Substitutions in a minibinder against a bacterial acetyltransferase

The starting design was a 73-residue minibinder, modelled with its third strand lying along loops of the target, bacterial 2,3,4,5-tetrahydropyridine-2,6-dicarboxylate N-acetyltransferase, and against a helical stretch near the target's C-terminus. All structures and binding outcomes here came from a prediction model, and none was measured.

Target sequence: MPLYALGDAEPDIHPTAYVHPDAVVIGNVTLGPESTVWPTAVLRGDDGRIEVGARTSIQDGSIIHTTLREPTIIGDEVTVGHNVHIEASTIGNRALISSGSVVLNGSRIGEGAVVAAGAVVSPNAEVPAHRMALGVPARVREGYEVPADRWRHSVESYVDRGHRFRAQLRKLEG

Starting binder sequence: SDYSDEVLAAAVAERFPDIIRQIFGDSDELARRANIEYFEDGDEVIVIVEYYNGDAWDVIVFVVPEEEVERQQ

Co-folded model of the target and the binder:
């Protein structure tokens, strides 16, 4: 079982959330309804709290950590891609944190915003709602507004995948 | 609207080789497996890659300088 208490701090996992057996969830972590955590992802709430909203996916290999000074707050219907690092940041609802990106402590990613693949969002940076940030260090692009609900198909498919994995995943013995 | 999936995939794979190798293997597989949309914004091309990973639809947004995409034509 991939859930660990650290002293009195225990993960608070909504009954409909899915945590893959090869993920790791430690301490003060809250997972909302129909959220999903995929193989090799790590959520480590040892210094402060991590909150993950409803229908949000934390995809393969992603590392979510926090600090005593600032929590990690990931909103509803967020897509956290593969091999993402999020540290002590606030991620607004329906944002997309693309594969390979890094979001450093104190950052605020607005509702519906996009962090492009491979980008590094500097500490305390802000990505406004519905904007894209790209590069190292990440810079906000002015010329494009991300449509509301643009990533809904991905959000819904990961929710469905969580239900399927809960019902059907079977470890083979060999 | 002038760029083919193959040109966009090649540009993305050249700029993000580790990500593309890990997920697709190479640019030919990216072009074959993904739904690729793009639009131009200034001197950059924003490439939206959506693909079925066997169970769910994944999405990744890449940004590639226009000159790098043009070089693949």
């Amino acid at each position: 079982m991939p859930l660990y208490a650290l002293g009195d701090a225990e993960p608070d996992i909504h009954p409909t959330a899915y945590v893959h057996p090869d993920a790791v969830v430690i301490g003060n972590v809250t997972l909302g309804p129909e959220s999903t955590v995929w193989p090799t992802a790590v959520l480590r709430g040892d210094d402060g709290r991590i909150e993950v909203g409803a229908r949000t996916s934390i995809q393969d290999g992603s590392i979510i950590h926090t600090t005593l000074r600032e929590p990690t707050i990931i909103g509803d219907e967020v897509t956290v891609g593969h091999n993402v690092h999020i540290e002590a940041s606030t991620i607004g609802n329906r944002a997309l944190i693309s594969s390979g990106s890094v979001v450093l402590n104190g950052s605020r990613i607005g509702e519906g915003a996009v962090v492009a693949a491979g980008a590094v969002v500097s500490p305390n940076a802000e990505v406004p709602a519905h904007r894209m940030a790209l590069g190292v260090p990440a810079r906000v692009r002015e010329g494009y507004e991300v449509p509301a609900d643009r990533w809904r198909h991905s959000v819904e498919s990961y929710v469905d995948r969580g239900h399927r994995f809960r019902a059907q995943l079977r470890k083979l013995e060999g | 609207s002038d760029y083919s999936d193959e040109v966009l995939a090649a540009a993305v794979a050249e700029r993000f080789p580790d990500i593309i190798r890990q997920i697709f293997g190479d640019s030919d597989e990216l072009a074959r497996r993904a739904n690729i949309e793009y639009f131009e914004d200034g001197d950059e091309v924003i490439v939206i890659v959506e693909y079925y990973n066997g169970d769910a639809w994944d999405v990744i947004v890449f940004v590639v300088p226009e000159e790098e995409v043009e070089r693949q034509q």

In that third strand, binder V61 made backbone hydrogen bonds to target S98 and A117 and packed among V114, M132 and W151, while binder residues A56 to D58 followed the helical stretch. Around this core, acidic binder side chains paired with target arginines: E37 and E50 with R150, D41 and E44 with R141, and D55 with R161 and R164. The start served as the working design until a variant outperformed it in silico.

The first variant, I48E in the second strand, left predicted affinity essentially unchanged. The isoleucine had rested on target W151, whereas the glutamate hydrogen-bonded to Y144 and formed a salt bridge with R150. Binder E50 lost its own bridge to that arginine, so gains and losses may have cancelled. The substitution was not kept.

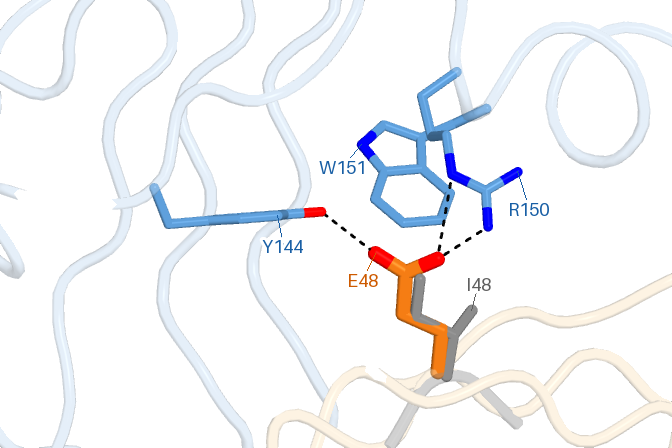
I48E beside target Y144, R150 and W151, with the old side chain in gray, the new one in orange and target residues in blue. These views use one predicted model apiece and draw its polar contacts as dashes; only those that persist from model to model count as bonds in the text.

The pair I48D/F62V underperformed the start in silico. The original side chains had lain against target W151 and A117, respectively, but the variant could not be placed reliably, and neither substitution could be singled out as the cause.

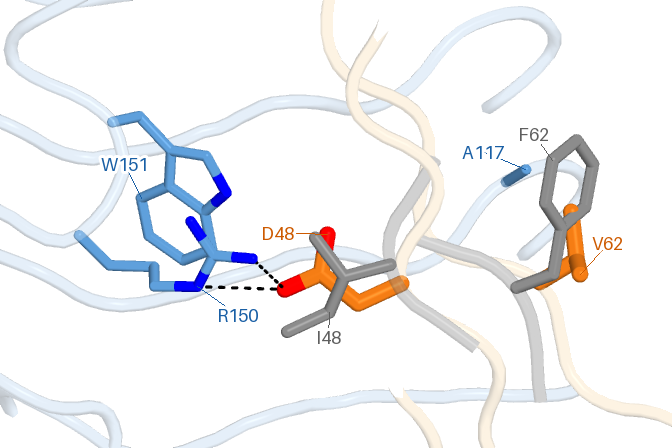
I48D/F62V with target A117, R150 and W151.

F62I alone was also predicted to bind more weakly, again without a dependable model of the complex. The phenylalanine ring may cover target A117 in a way that smaller, branched side chains cannot, and it stayed.

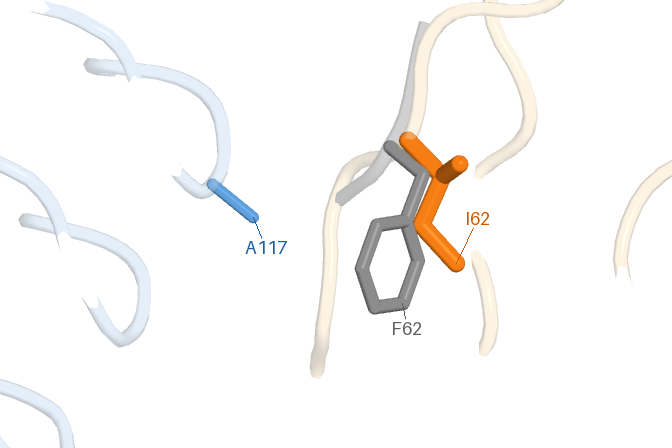
F62I next to target A117.

With I60Y, in the third strand, predicted affinity held about level. Tyrosine leaned on target S99 as isoleucine had, suggesting room for a ring but little to gain from one. The start remained the working design.

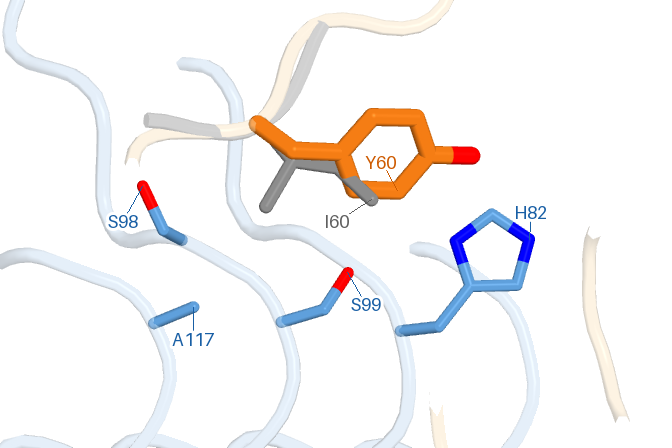
I60Y among target H82, S98, S99 and A117.

I23H/V59P was predicted to bind far more tightly and became the working design. In the binder's second helix, I23 had made no lasting contact, but histidine packed against target H82 and hydrogen-bonded to S99, and nearby binder I19 also settled onto S99. In the third strand, proline retained the valine's contacts with target L96 and W151 and added T79 and S154. Its compact ring may have fitted that site better while stiffening the backbone, though the credit cannot be divided between substitutions made together.

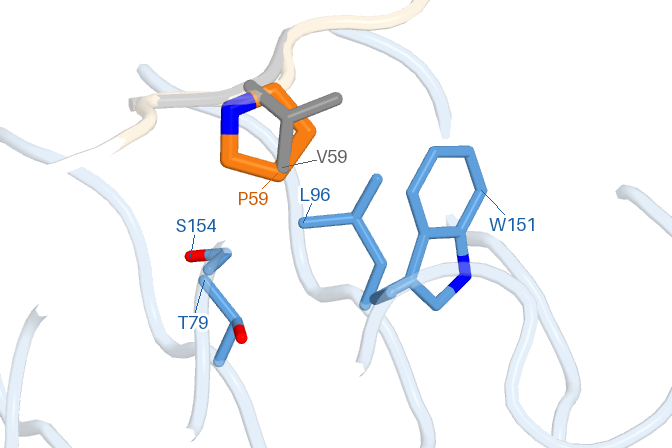
V59P surrounded by target T79, L96, W151 and S154.

Predicted affinity decreased sharply with E37A/E50W, which was discarded. Both glutamates had formed salt bridges with target R150, and no trustworthy placement emerged without them. Lost charge pairing is a plausible cause, although the bulk of tryptophan could also have contributed.

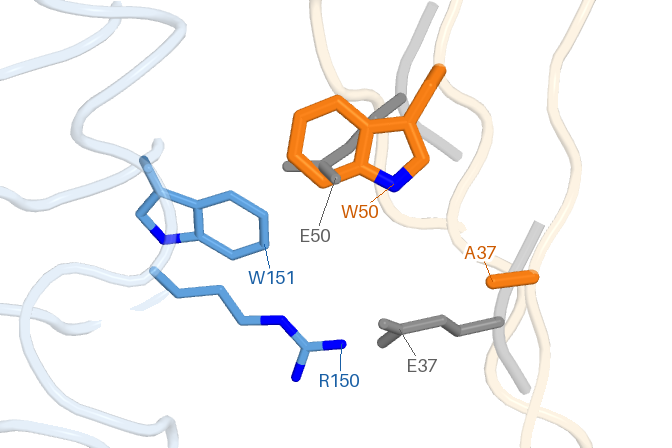
E37A/E50W near target R150 and W151.

W57Y outperformed the working design in silico and was carried forward. Like tryptophan, tyrosine lay against target H153 while its backbone hydrogen-bonded to S154 and S157. These unchanged contacts did not explain the gain.

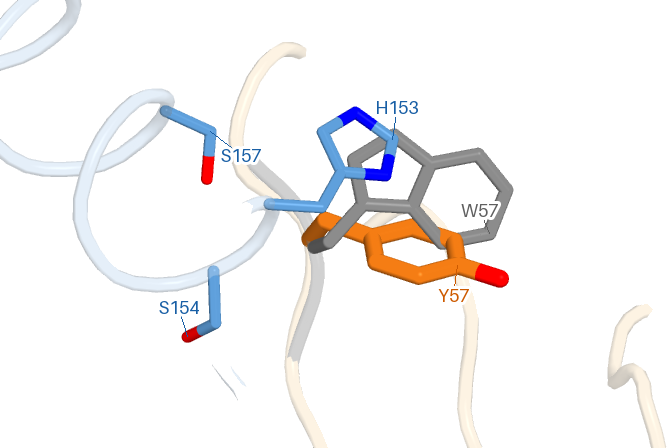
W57Y alongside target H153, S154 and S157.

For I48K, predicted affinity was much lower. The position gave up its packing against target W151 and put a positive charge close to R150, while binder F39 and V61 lost contact with target M132 and A116, respectively. Since glutamate had been tolerated here in the starting design, repulsion seems a likelier explanation than the loss of isoleucine alone. I48 was retained.

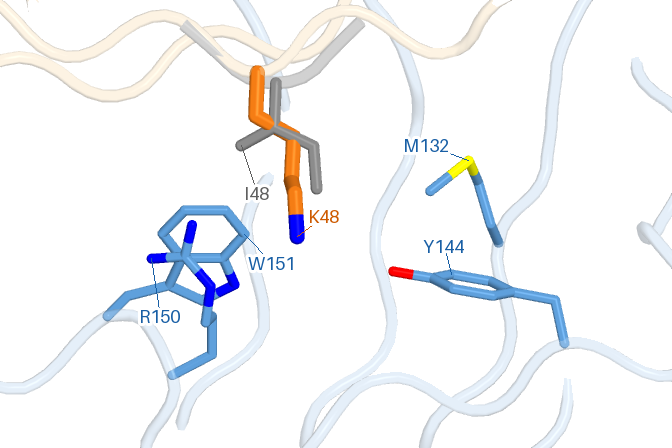
I48K with target M132, Y144, R150 and W151.

I60S decreased predicted affinity and was dropped. In the working design the isoleucine only grazed target S98, S99 and A117, and serine's contacts were similarly faint, so they offered little explanation. Given the earlier tolerance of tyrosine, a large side chain may help to support the binder's strand here.

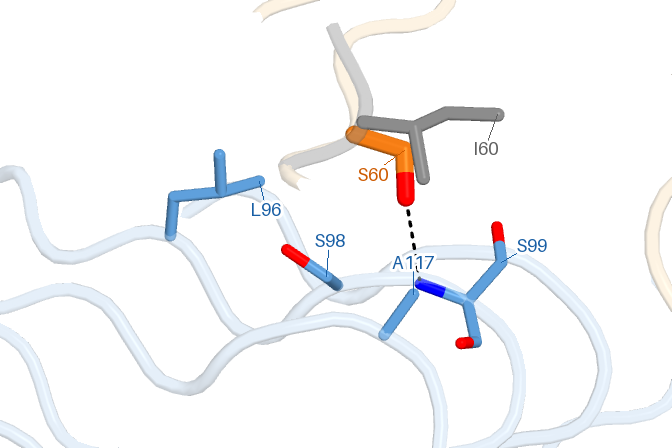
I60S near target L96, S98, S99 and A117.

The H23Y variant was predicted to bind more weakly, so histidine stayed. Tyrosine still engaged target H82 and S99 and even added hydrogen bonding to H82, but binder I19 came away from target S99, and binder V61 from target A116. The larger ring may have made its own contacts at the expense of the surrounding fit.

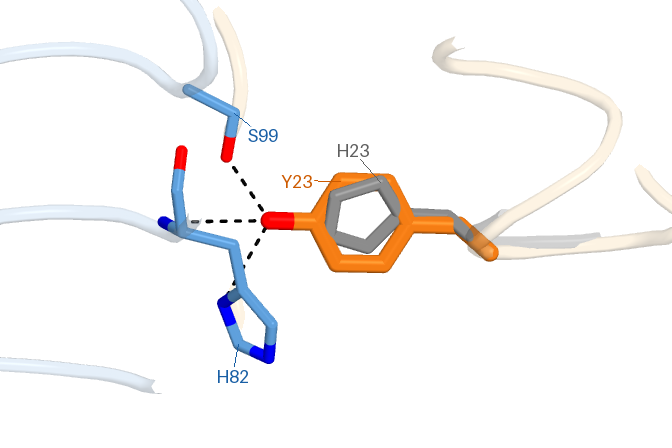
H23Y beside target H82 and S99.

A56Q/D58V underperformed in silico and was set aside. Alanine had nestled against target S157, Y158 and R161, of which glutamine kept only R161. Aspartate had packed against and hydrogen-bonded to target Y158, whereas valine, with no polar side-chain group, merely brushed it. Either loss could account for the result.

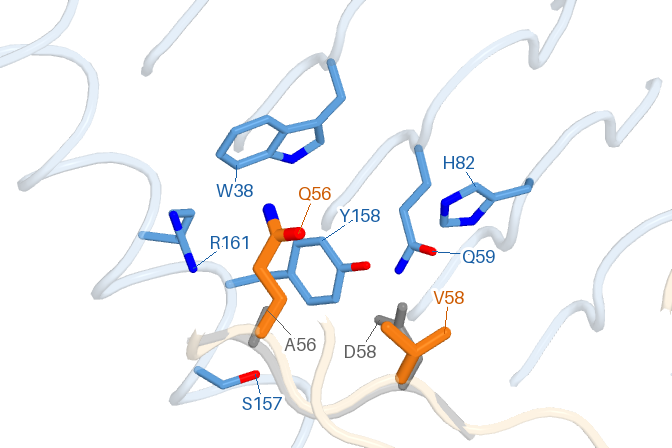
A56Q/D58V with target W38, Q59, H82, S157, Y158 and R161.

E44Q, in the second strand, made no appreciable difference to predicted affinity and was not adopted. The neutral amide gave up the salt bridge to target R141 and only skimmed L134. That bridge appeared dispensable, perhaps because binder D41 could pair with the same arginine.

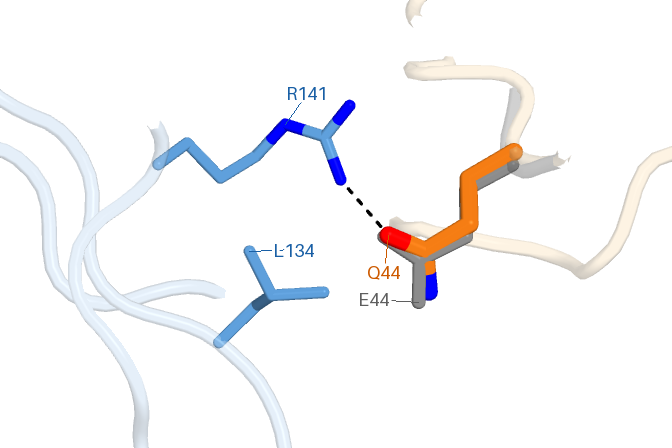
E44Q near target L134 and R141.

Predicted affinity was lower for A56M/Y57N, and the working design stood. Methionine made only glancing contact where alanine had fitted closely, and asparagine lost both the packing against target H153 and the backbone hydrogen bond to S157. Binder D55 also lost its bridge to target R164, and binder P59 its contact with target T79. The segment seemed to have loosened, through either substitution or both.

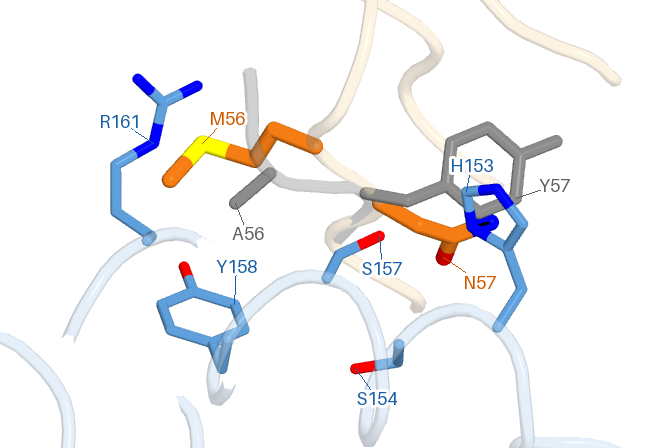
A56M/Y57N along target H153, S154, S157, Y158 and R161.

F16E/P59S was predicted to bind far more weakly and was not kept. Binder position 16, in a loop, hardly reached the target with either side chain. Serine at 59 held on to target W151 but lost the proline's contacts with T79, L96 and S154. That loss is the more visible explanation, although replacing F16 with a charge might also have disturbed the binder's fold.

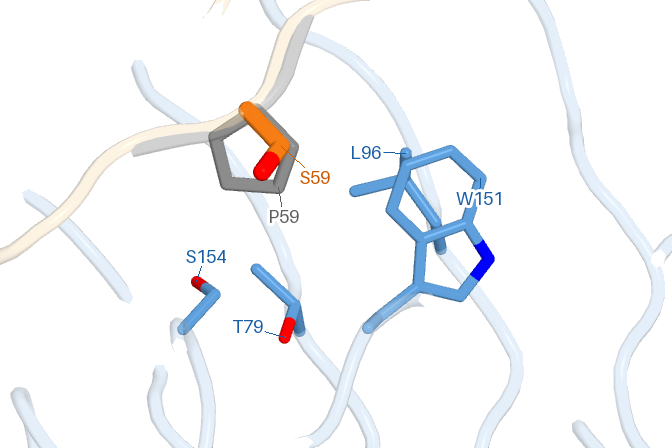
P59S among target T79, L96, W151 and S154.

I19L, in the second helix, underperformed the working design in silico, and isoleucine remained. Leucine still touched target S99, but binder D55 lost its bridge to target R161, and binder A56 its packing against Y158 and R161. A change in branching may have shifted how the binder sat.

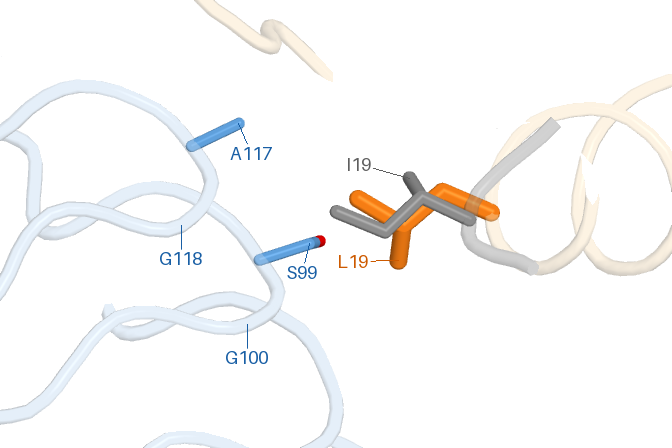
I19L with target S99, G100, A117 and G118.

Predicted affinity increased with D58T, which joined the working design. Threonine preserved the hydrogen bond to target Y158, although it packed less against that ring and binder V61 lost contact with target A116. The contacts therefore did not account for the gain. One possibility is that a neutral hydroxyl costs less to bury than a carboxylate, while supplying a bond that valine could not.

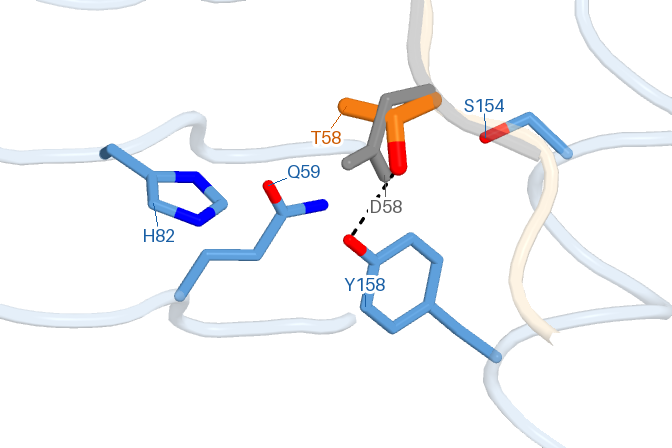
D58T beside target Q59, H82, S154 and Y158.

Q22F/P59W underperformed by a wide margin in silico and was discarded. Glutamine had hydrogen-bonded to target N83, which a phenylalanine side chain cannot do, and tryptophan was probably too large for the proline's site between target L96 and W151. With no credible model of this complex, both explanations remained conjecture.

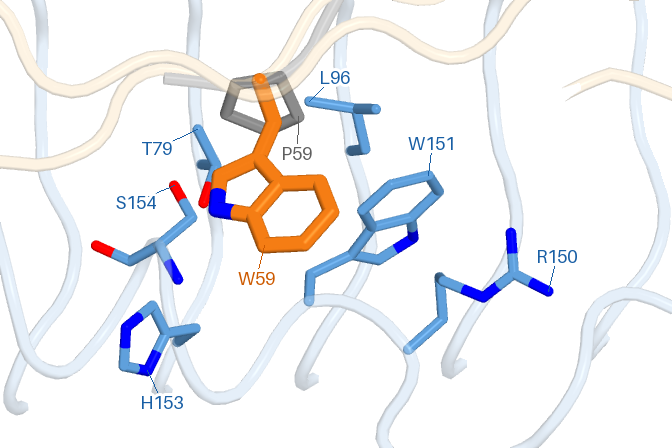
P59W with target T79, L96, R150, W151, H153 and S154.

The best design overall carried I23H/W57Y/D58T/P59 changes at just four positions, the proline coming from V59P. It was predicted to bind far more tightly than the start, with a confidently modelled interface.

Final binder sequence: SDYSDEVLAAAVAERFPDIIRQHFGDSDELARRANIEYFEDGDEVIVIVEYYNGDAYTPIVFVVPEEEVERQQ

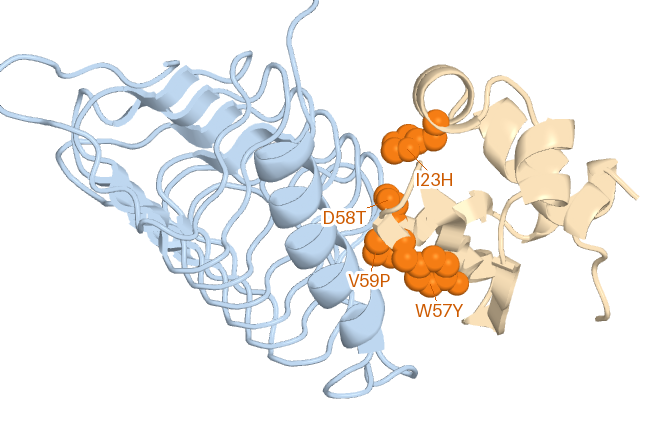
The whole final complex, with the target in pale blue, the binder in pale orange and side chains that differ from the start as orange spheres.

For this target, the predictions favored a binder strand anchored by V61, with its backbone bonded to target S98 and A117. Along that strand they preferred a small alanine at 56, tyrosine at 57 against target H153, a neutral hydrogen-bonding threonine at 58 facing target Y158, proline at 59 between target L96 and W151, a sizeable side chain at 60 and phenylalanine at 62. In the binder's second helix they favored isoleucine at 19 and histidine at 23, both meeting target S99. The evidence for positions 56 and 59 came only from paired substitutions.

Around this core, the predictions favored keeping the acidic pair E37 and E50 facing target R150, while the charge at binder position 44 was optional and position 48 accepted isoleucine or glutamate. They argued against a positive charge near target R150, tyrosine at binder position 23, serine at 60 and a smaller branched residue at 62, and, less certainly, against long side chains at 56 or replacing the proline at 59 with something polar or bulky.